Mutating a nanobody against a cupin domain protein

The target is the (S)-ureidoglycine aminohydrolase cupin domain-containing protein from Burkholderiales.

Target sequence: MSIQKLESSSVAPTHTLPDWGAVGLPLGEPVCQLRGQKMVLPLNNQPEVGLWECSPGRFRRQVVSAETMHVLSGDAVFTPDGGAPVALCQGDVYFFPANTTGEWEIRSTMRKVYVLFKQD

Starting nanobody, numbered sequentially along the chain: DVQLVESGGGLVQAGGSLRVSCAASGRTSSIKLMGWFRQAPGKEREFVAAIIWSNGNTYYADSVKGRFTISRDSAKNTVYLQMNSLKPEDTAVYYCAASSDSRLYLFKQPSFYDYWGQGTQVTVSS

Folding the sequences together gives this model.
């Protein structure tokens, strides 16, 4: 098993990232478009690590796994269901517990490195 | 791994109904959602319907909403697609798909499904 790398994650041009298409649960227009790149890891249920980039728009977040994210660029607001809005700023690291639901507002194209902690 | 086997396709007249099914076998405990996609000749594979395995919530493409119903039998690890009021434009190969991806908001994207069936042909004649 060798050391794995996501090349130039903070500076790679958007068009070089694989197209992940539109978000499934958009909240109006514009509809967020996703790009990203998963890191190739061993088969033993390691956490998923990758790049995620999302164009401006609003959508509902529904993610079963806990997620740590490091915001590389852009800005967004996440409003947990029943909670107060949280601003996400470049350079900061955020931890979202498993099954955190709410609404994203992506204000400028946001890129993050993420880790999804699979439990099962 | 997970294996998906579709059945139930065929020829049906416009306005008719057809039910297709998809049985999942193997390491099925990792499945978070299952869905149906379709591909007509010369077109890209498009989303039809999905069902979240844990809570049964369903989602549909606008083109089939009100006409198609996705359902599941969790004891048999099987999903069904009931297709009513069929139109010639519904003619396609229908693919069953399953995903272990926890990011459930990605259900419309073919790239987020880890497992695919071989497809079953549905042909709607006028």
């Amino acid at each position: 098993m060798s050391i794995q790398k996501l090349e130039s994650s903070s500076v790679a041009p958007t068009h070089t990232l694989p197209d992940w298409g539109a978000v499934g649960l958009p909240l109006g227009e514009p509809v967020c478009q996703l790009r990203g790149q998963k890191m190739v890891l061993p088969l033993n249920n390691q956490p998923e690590v990758g790049l995620w980039e999302c164009s401006p728009g609003r959508f509902r977040r529904q993610v079963v796994s806990a997620e740590t994210m490091h915001v590389l660029s852009g800005d967004a607001v996440f409003t947990p269901d029943g909670g107060a809005p949280v601003a996400l700023c470049q350079g900061d690291v955020y931890f979202f517990p498993a099954n955190t639901t709410g609404e994203w507002e992506i204000r400028s194209t946001m890129r993050k490195v993420y880790v999804l902690f699979k439990q099962d | 791994d997970v294996q998906l086997v579709e059945s139930g396709g065929g020829l049906v007249q416009a306005g008719g109904s057809l039910r297709v099914s998809c049985a999942a076998s193997g390491r099925t405990s990792s499945i978070k959602l299952m869905g149906w996609f379709r591909q007509a000749p010369g077109k890209e594979r498009e989303f039809v319907a999905a069902i979240i395995w844990s809570n049964g919530n369903t989602y549909y493409a606008d083109s089939v909403k009100g006409r198609f119903t996705i359902s599941r039998d969790s004891a048999k690890n099987t999903v069904y697609l009931q297709m009513n009021s069929l139109k010639p434009e519904d003619t396609a190969v229908y693919y069953c798909a399953a995903s272990s991806d926890s990011r459930l908001y990605l259900f419309k994207q073919p790239s987020f499904y880890d497992y695919w069936g071989q497809g079953t042909q549905v042909t709607v004649s006028s």

All structures and outcomes here come from computed predictions, not from measurements.

In the first step, variant Lys32→Trp/Asn55→Asp behaves as an improved binder in the predictions. In CDR1, Lys32 has no stable partner, whereas Trp32 lies against the target's Val64. In CDR2, position 55 loses a faint contact with target Gln62, and elsewhere binder Arg103 comes off target Trp20. The new hydrophobic contact may help, but neither mutation can be credited alone. Both are carried forward.

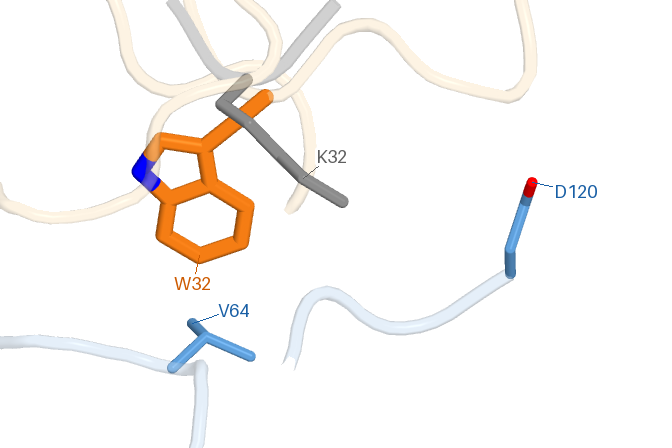
Lys32→Trp beside target Val64 and Asp120, with the old side chain gray, the new one orange and target residues blue. These views use one predicted model apiece and draw its polar contacts as dashes; a bond that most other predictions lack is treated as absent in the text.

Taken together, Ser102→Gly/Tyr105→Leu appear to strongly disfavor predicted binding, and no reliable complex emerges. In CDR3, Ser102 hydrogen-bonds to target Val64 and Ser65. Tyr105 sits among target Leu34, Phe59, Arg61 and Val63 and hydrogen-bonds to Trp52. The pair removes two hydroxyls and an aromatic ring, plausibly loosening both sites, and is dropped.

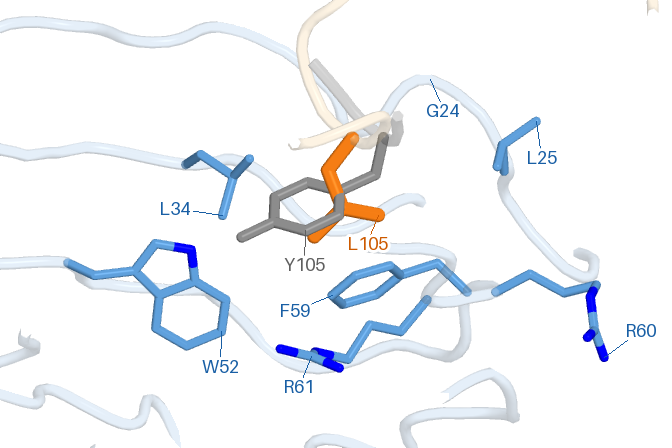
Tyr105→Leu laid onto the earlier pose, near target Leu34, Trp52, Phe59 and Arg61.

The Trp32→Asn variant is expected to bind more tightly than the best design so far. Asn32 only grazes target Val64, and binder Ser102 stops packing there, while binder Arg103 regains target Trp20. A large ring at position 32 thus seems unnecessary, and the restored contact may matter more. Asn32 is kept.

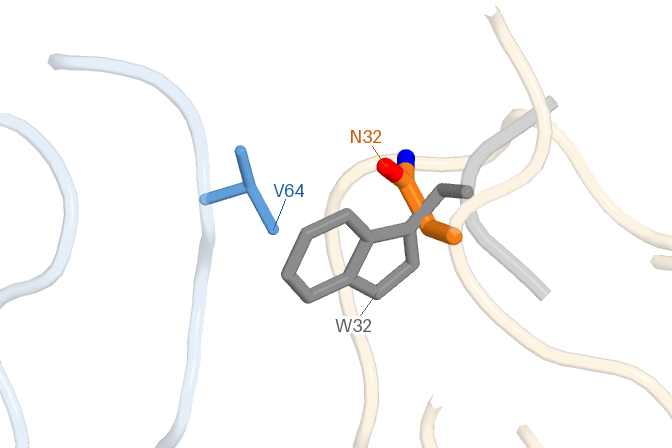
Trp32→Asn beside target Val64.

Variant Asn57→Thr is modelled as roughly equivalent to the best design so far. Neither side chain at this CDR2 position engages the target steadily. A hydrogen bond that binder Asp55 now makes to target Gln62 disappears in the variant, apparently at little cost. Asn57 stays.

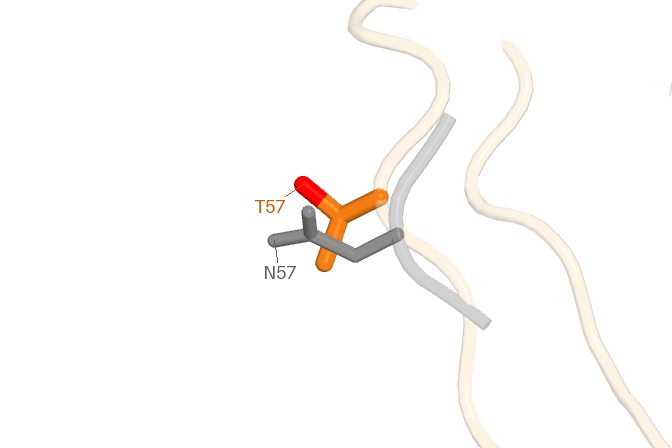
Asn57→Thr, with no target residue close enough to draw.

As a pair, Leu104→Val/Phe107→Ser appear to weaken predicted binding greatly. Leu104 pairs its backbone with target Gln62 and rests against Gln62 and Val64, while Phe107 covers target Gly24 and Leu25. With the smaller side chains the nanobody shifts: Val104 meets target Trp20 and Gly21, and Ser107 merely brushes Asp19 and Trp20. The lost bulk probably helped hold the loop in place. Neither mutation is kept.

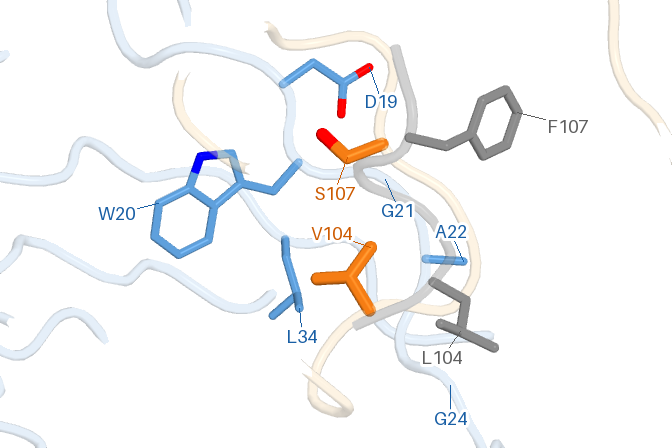
Leu104→Val/Phe107→Ser near target Asp19, Trp20, Gly21 and Gly24, with the old binder laid onto the new pose.

The Arg103→Gly variant is predicted to bind far less tightly than the best design so far. Arg103 forms a salt bridge with target Glu48, hydrogen-bonds to Tyr114 and lies along Trp20, Val63 and Leu116. Glycine offers neither charge nor packing surface and makes the loop more flexible, which likely explains why no dependable pose is found. Arg103 stays.

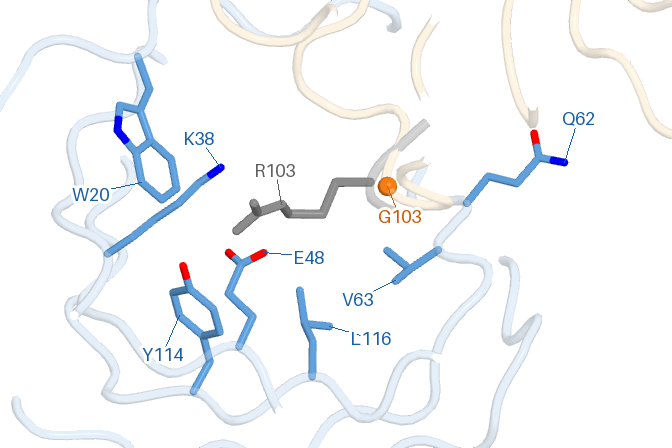
Arg103→Gly laid onto the earlier pose, near target Trp20, Glu48, Val63, Tyr114 and Leu116.

Variant Asp55→Tyr/Leu104→Asn/Tyr105→Phe behaves as a severely compromised binder in the modelling, with an uncertain placement. It replaces the aspartate that bonds to target Gln62, puts a polar amide where leucine meets target Val64, and removes the hydroxyl that probably bonds to target Trp52. Any of these could contribute, and all are discarded.

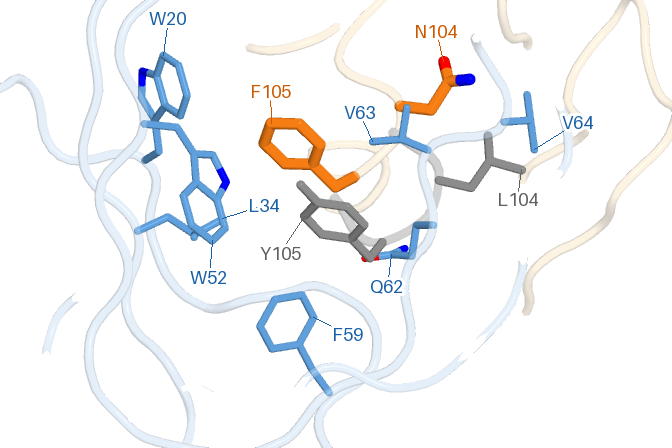
Leu104→Asn/Tyr105→Phe with target Trp52, Phe59, Gln62 and Val64.

Taken on its own, Ser100→Gln appears binding-neutral in the predictions. Although it lies in CDR3, neither residue makes a lasting target contact, which may explain the tolerance. Ser100 is retained at this step.

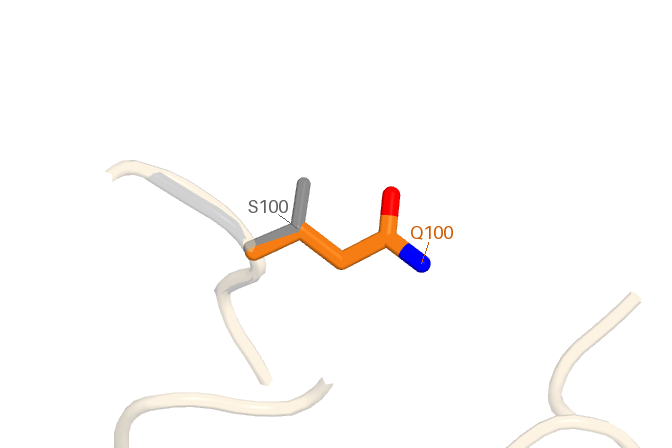
Ser100→Gln, with no target residue near enough to show.

The Asn32→Phe/Tyr59→Lys/Phe107→Asn variant is expected to bind much more weakly than the best design so far, and cannot be placed reliably. Asn32 hardly reaches the target, but Tyr59 in CDR2 and Phe107 both press on target Leu25. Replacing those rings with polar side chains plausibly strips the leucine of its cover, though Phe32 may also contribute. None is adopted.

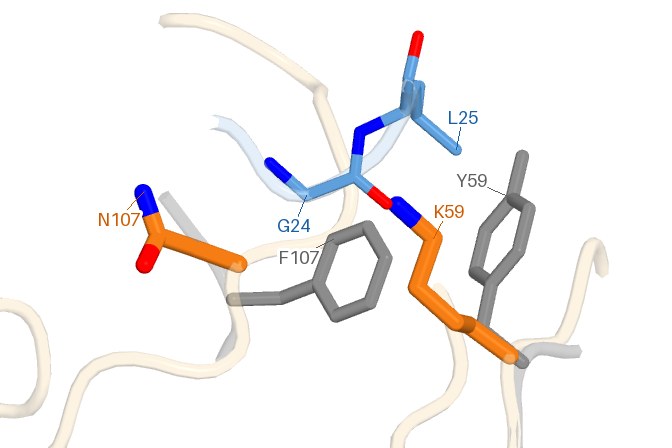
Tyr59→Lys/Phe107→Asn laid onto the earlier pose, beside target Gly24 and Leu25.

Variant Arg27→Leu/Tyr105→Phe/Leu106→Ile is computed to be a much poorer binder, with no trustworthy pose. Arg27 in CDR1 has no regular target partner, and Leu106 only skims target Trp20 and Leu34. Suspicion therefore falls again on the lost Tyr105 hydroxyl, although that mutation is not isolated and a beta-branched Ile106 could also disturb the loop. The variant is dropped.

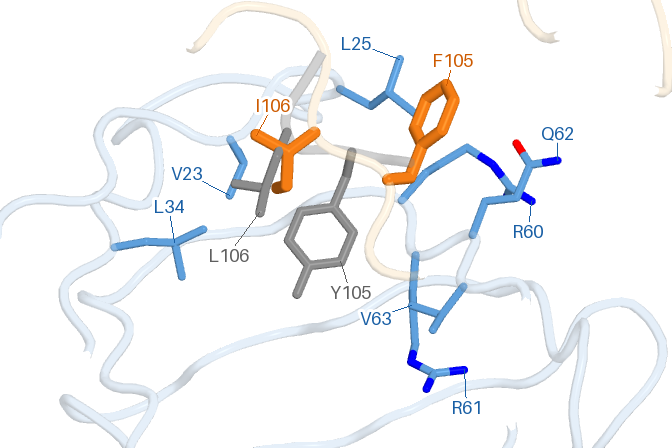
Tyr105→Phe/Leu106→Ile laid onto the earlier pose, near target Leu34, Arg61 and Val63.

In combination, Asn32→Lys/Leu33→Ile/Ile52→Val appear to disfavor modelled binding heavily, leaving the pose unresolved. Beforehand, Asn32 and Ile52 make only glancing contact with target Val64 and Gln62, respectively, and Leu33 makes no steady contact. Lys32 is also present in the starting design, so the contacts do not explain the loss. None is carried forward.

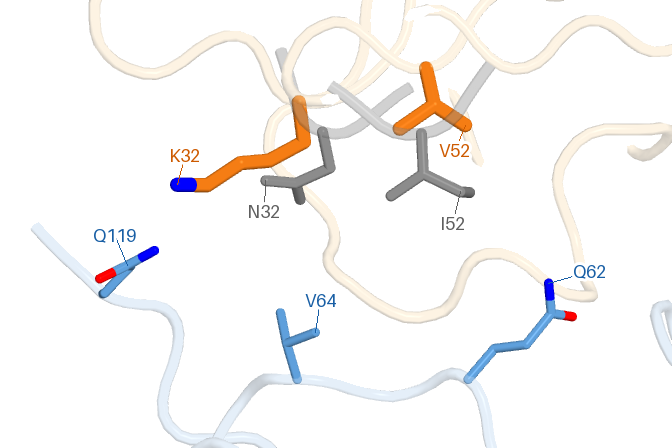
Asn32→Lys/Ile52→Val with target Gln62, Val64 and Gln119.

The Phe112→Leu variant should, by prediction, bind far less tightly than the best design so far. Phe112, late in CDR3, rests against target Trp20, whereas Leu112 holds no stable contact. The tryptophan seems to need the reach or flat face of an aromatic partner. Phe112 stays.

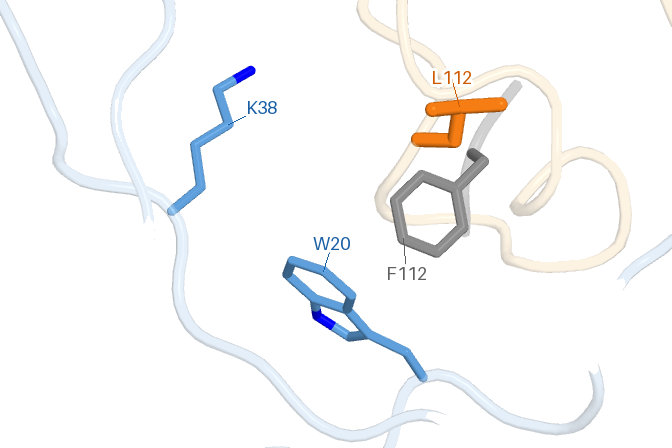
Phe112→Leu with target Trp20 and Lys38.

Variant Arg103→His/Tyr105→Gln behaves as a badly compromised binder in the predictions. His103 still meets target Tyr114 and Leu116 but lacks the Glu48 salt bridge. Gln105 keeps the backbone bond to target Gly24 and touches Phe59 and Gln62, but loses Leu34, Arg61, Val63 and the Trp52 bond. New contacts from binder Tyr59 and Leu106 apparently cannot compensate, and the pair is rejected.

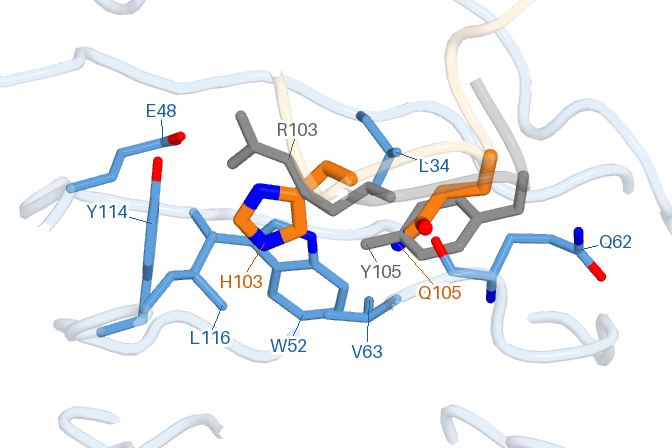
Arg103→His/Tyr105→Gln with target Leu34, Glu48, Trp52, Tyr114 and Leu116.

Together, Ser102→Asn/Leu106→Gly appear to reduce predicted binding sharply. Ser102 pairs with the backbone of target Val64 and hydrogen-bonds to Ser65, whereas Asn102 only brushes Gln62 and Val64. The nanobody shifts, and Gly106 bonds to the backbone of target Trp20. A larger residue at 102 may fit poorly, or glycine may let the loop rearrange. Neither is kept.

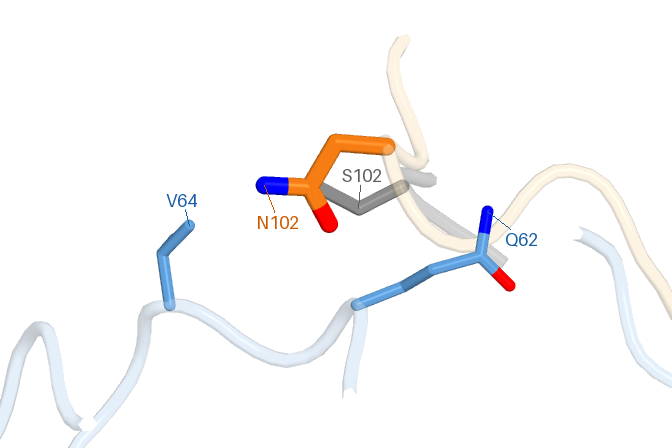
Ser102→Asn near target Gln62 and Val64, with the old binder laid onto the new pose.

The Leu33→Met/Ser99→Met/Ser100→Gln variant is expected to bind more tightly than the best design so far. None of these positions contacts the target steadily, before or after. Binder Ser102 regains its packing against target Val64, while binder Asp55 and Asp101 lose their links to target Gln62 and Lys38, respectively. Since Ser100→Gln alone is neutral, the methionines are probably involved, perhaps by supporting the shape of CDR3. All three are carried forward.

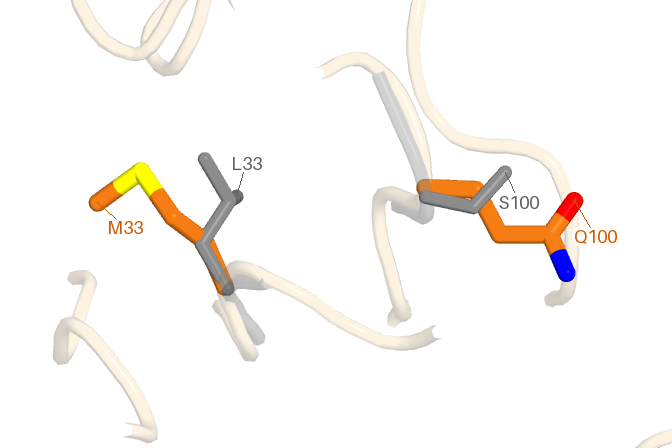
Leu33→Met/Ser100→Gln, with no target residue close enough to draw.

Variant Arg103→Tyr/Lys108→Gln is modelled as a far weaker binder. In a different pose, Tyr103 packs widely and hydrogen-bonds to target Glu67 and Lys112, but cannot form the Glu48 salt bridge. Gln108 loses the packing and hydrogen bond that lysine makes with target Gly24. The new contacts seem a poor substitute for the original arrangement, and the pair is dropped.

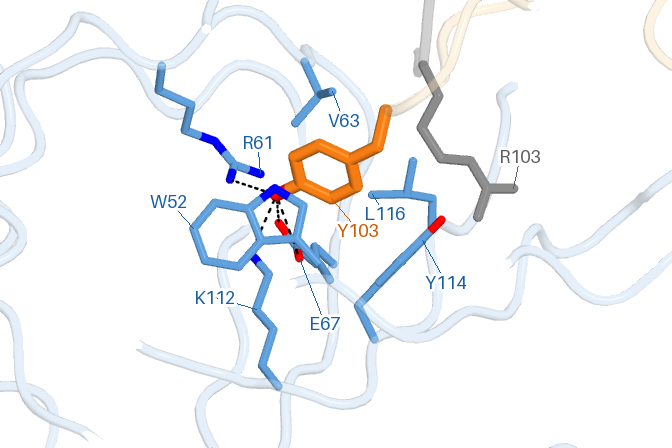
Arg103→Tyr near target Trp52, Glu67, Lys112 and Tyr114, with the old binder laid onto the new pose.

The best design overall carries Lys32→Asn/Leu33→Met/Asn55→Asp/Ser99→Met/Ser100→Gln. It is predicted to bind far better than the starting nanobody, with a confidently modelled interface.

Final sequence: DVQLVESGGGLVQAGGSLRVSCAASGRTSSINMMGWFRQAPGKEREFVAAIIWSDGNTYYADSVKGRFTISRDSAKNTVYLQMNSLKPEDTAVYYCAAMQDSRLYLFKQPSFYDYWGQGTQVTVSS

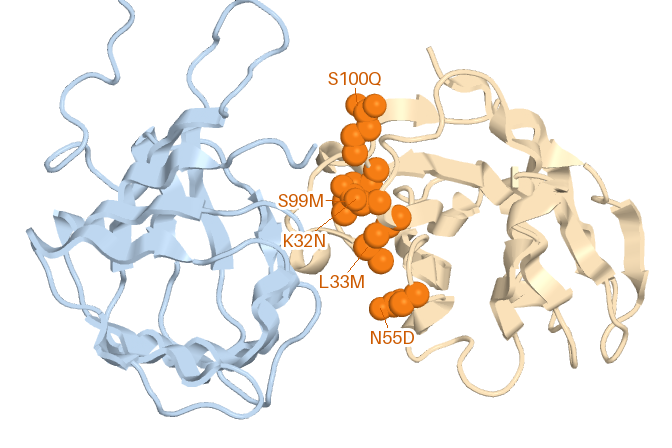
The final complex, with the target pale blue, the binder pale orange and side chains that differ from the start as orange spheres.

The predictions favor a binder that keeps its CDR3 contacts intact. Single mutations give the clearest evidence for Arg103, whose long, positive side chain reaches target Glu48, and for Phe112, whose ring meets target Trp20. Combined mutations also point to Tyr105, with a ring for the pocket around target Leu34, Phe59 and Val63 and a hydroxyl for Trp52. They likewise suggest a small, polar Ser102 beside target Ser65, a hydrophobic Leu104 against target Gln62 and Val64, and aromatic Tyr59 and Phe107 over target Leu25. Binder Lys108 and Gln109 add hydrogen bonds to the target backbone at Gly24 and Ala22.

The changes to avoid are shrinking these side chains, making the hydrophobic ones polar, or removing the charge at 103, even when new contacts appear in exchange. The predicted gains come from positions at or beyond the rim of the interface and leave the main contacts largely in place. Such positions still need checking, since mutations there can also be neutral or very costly.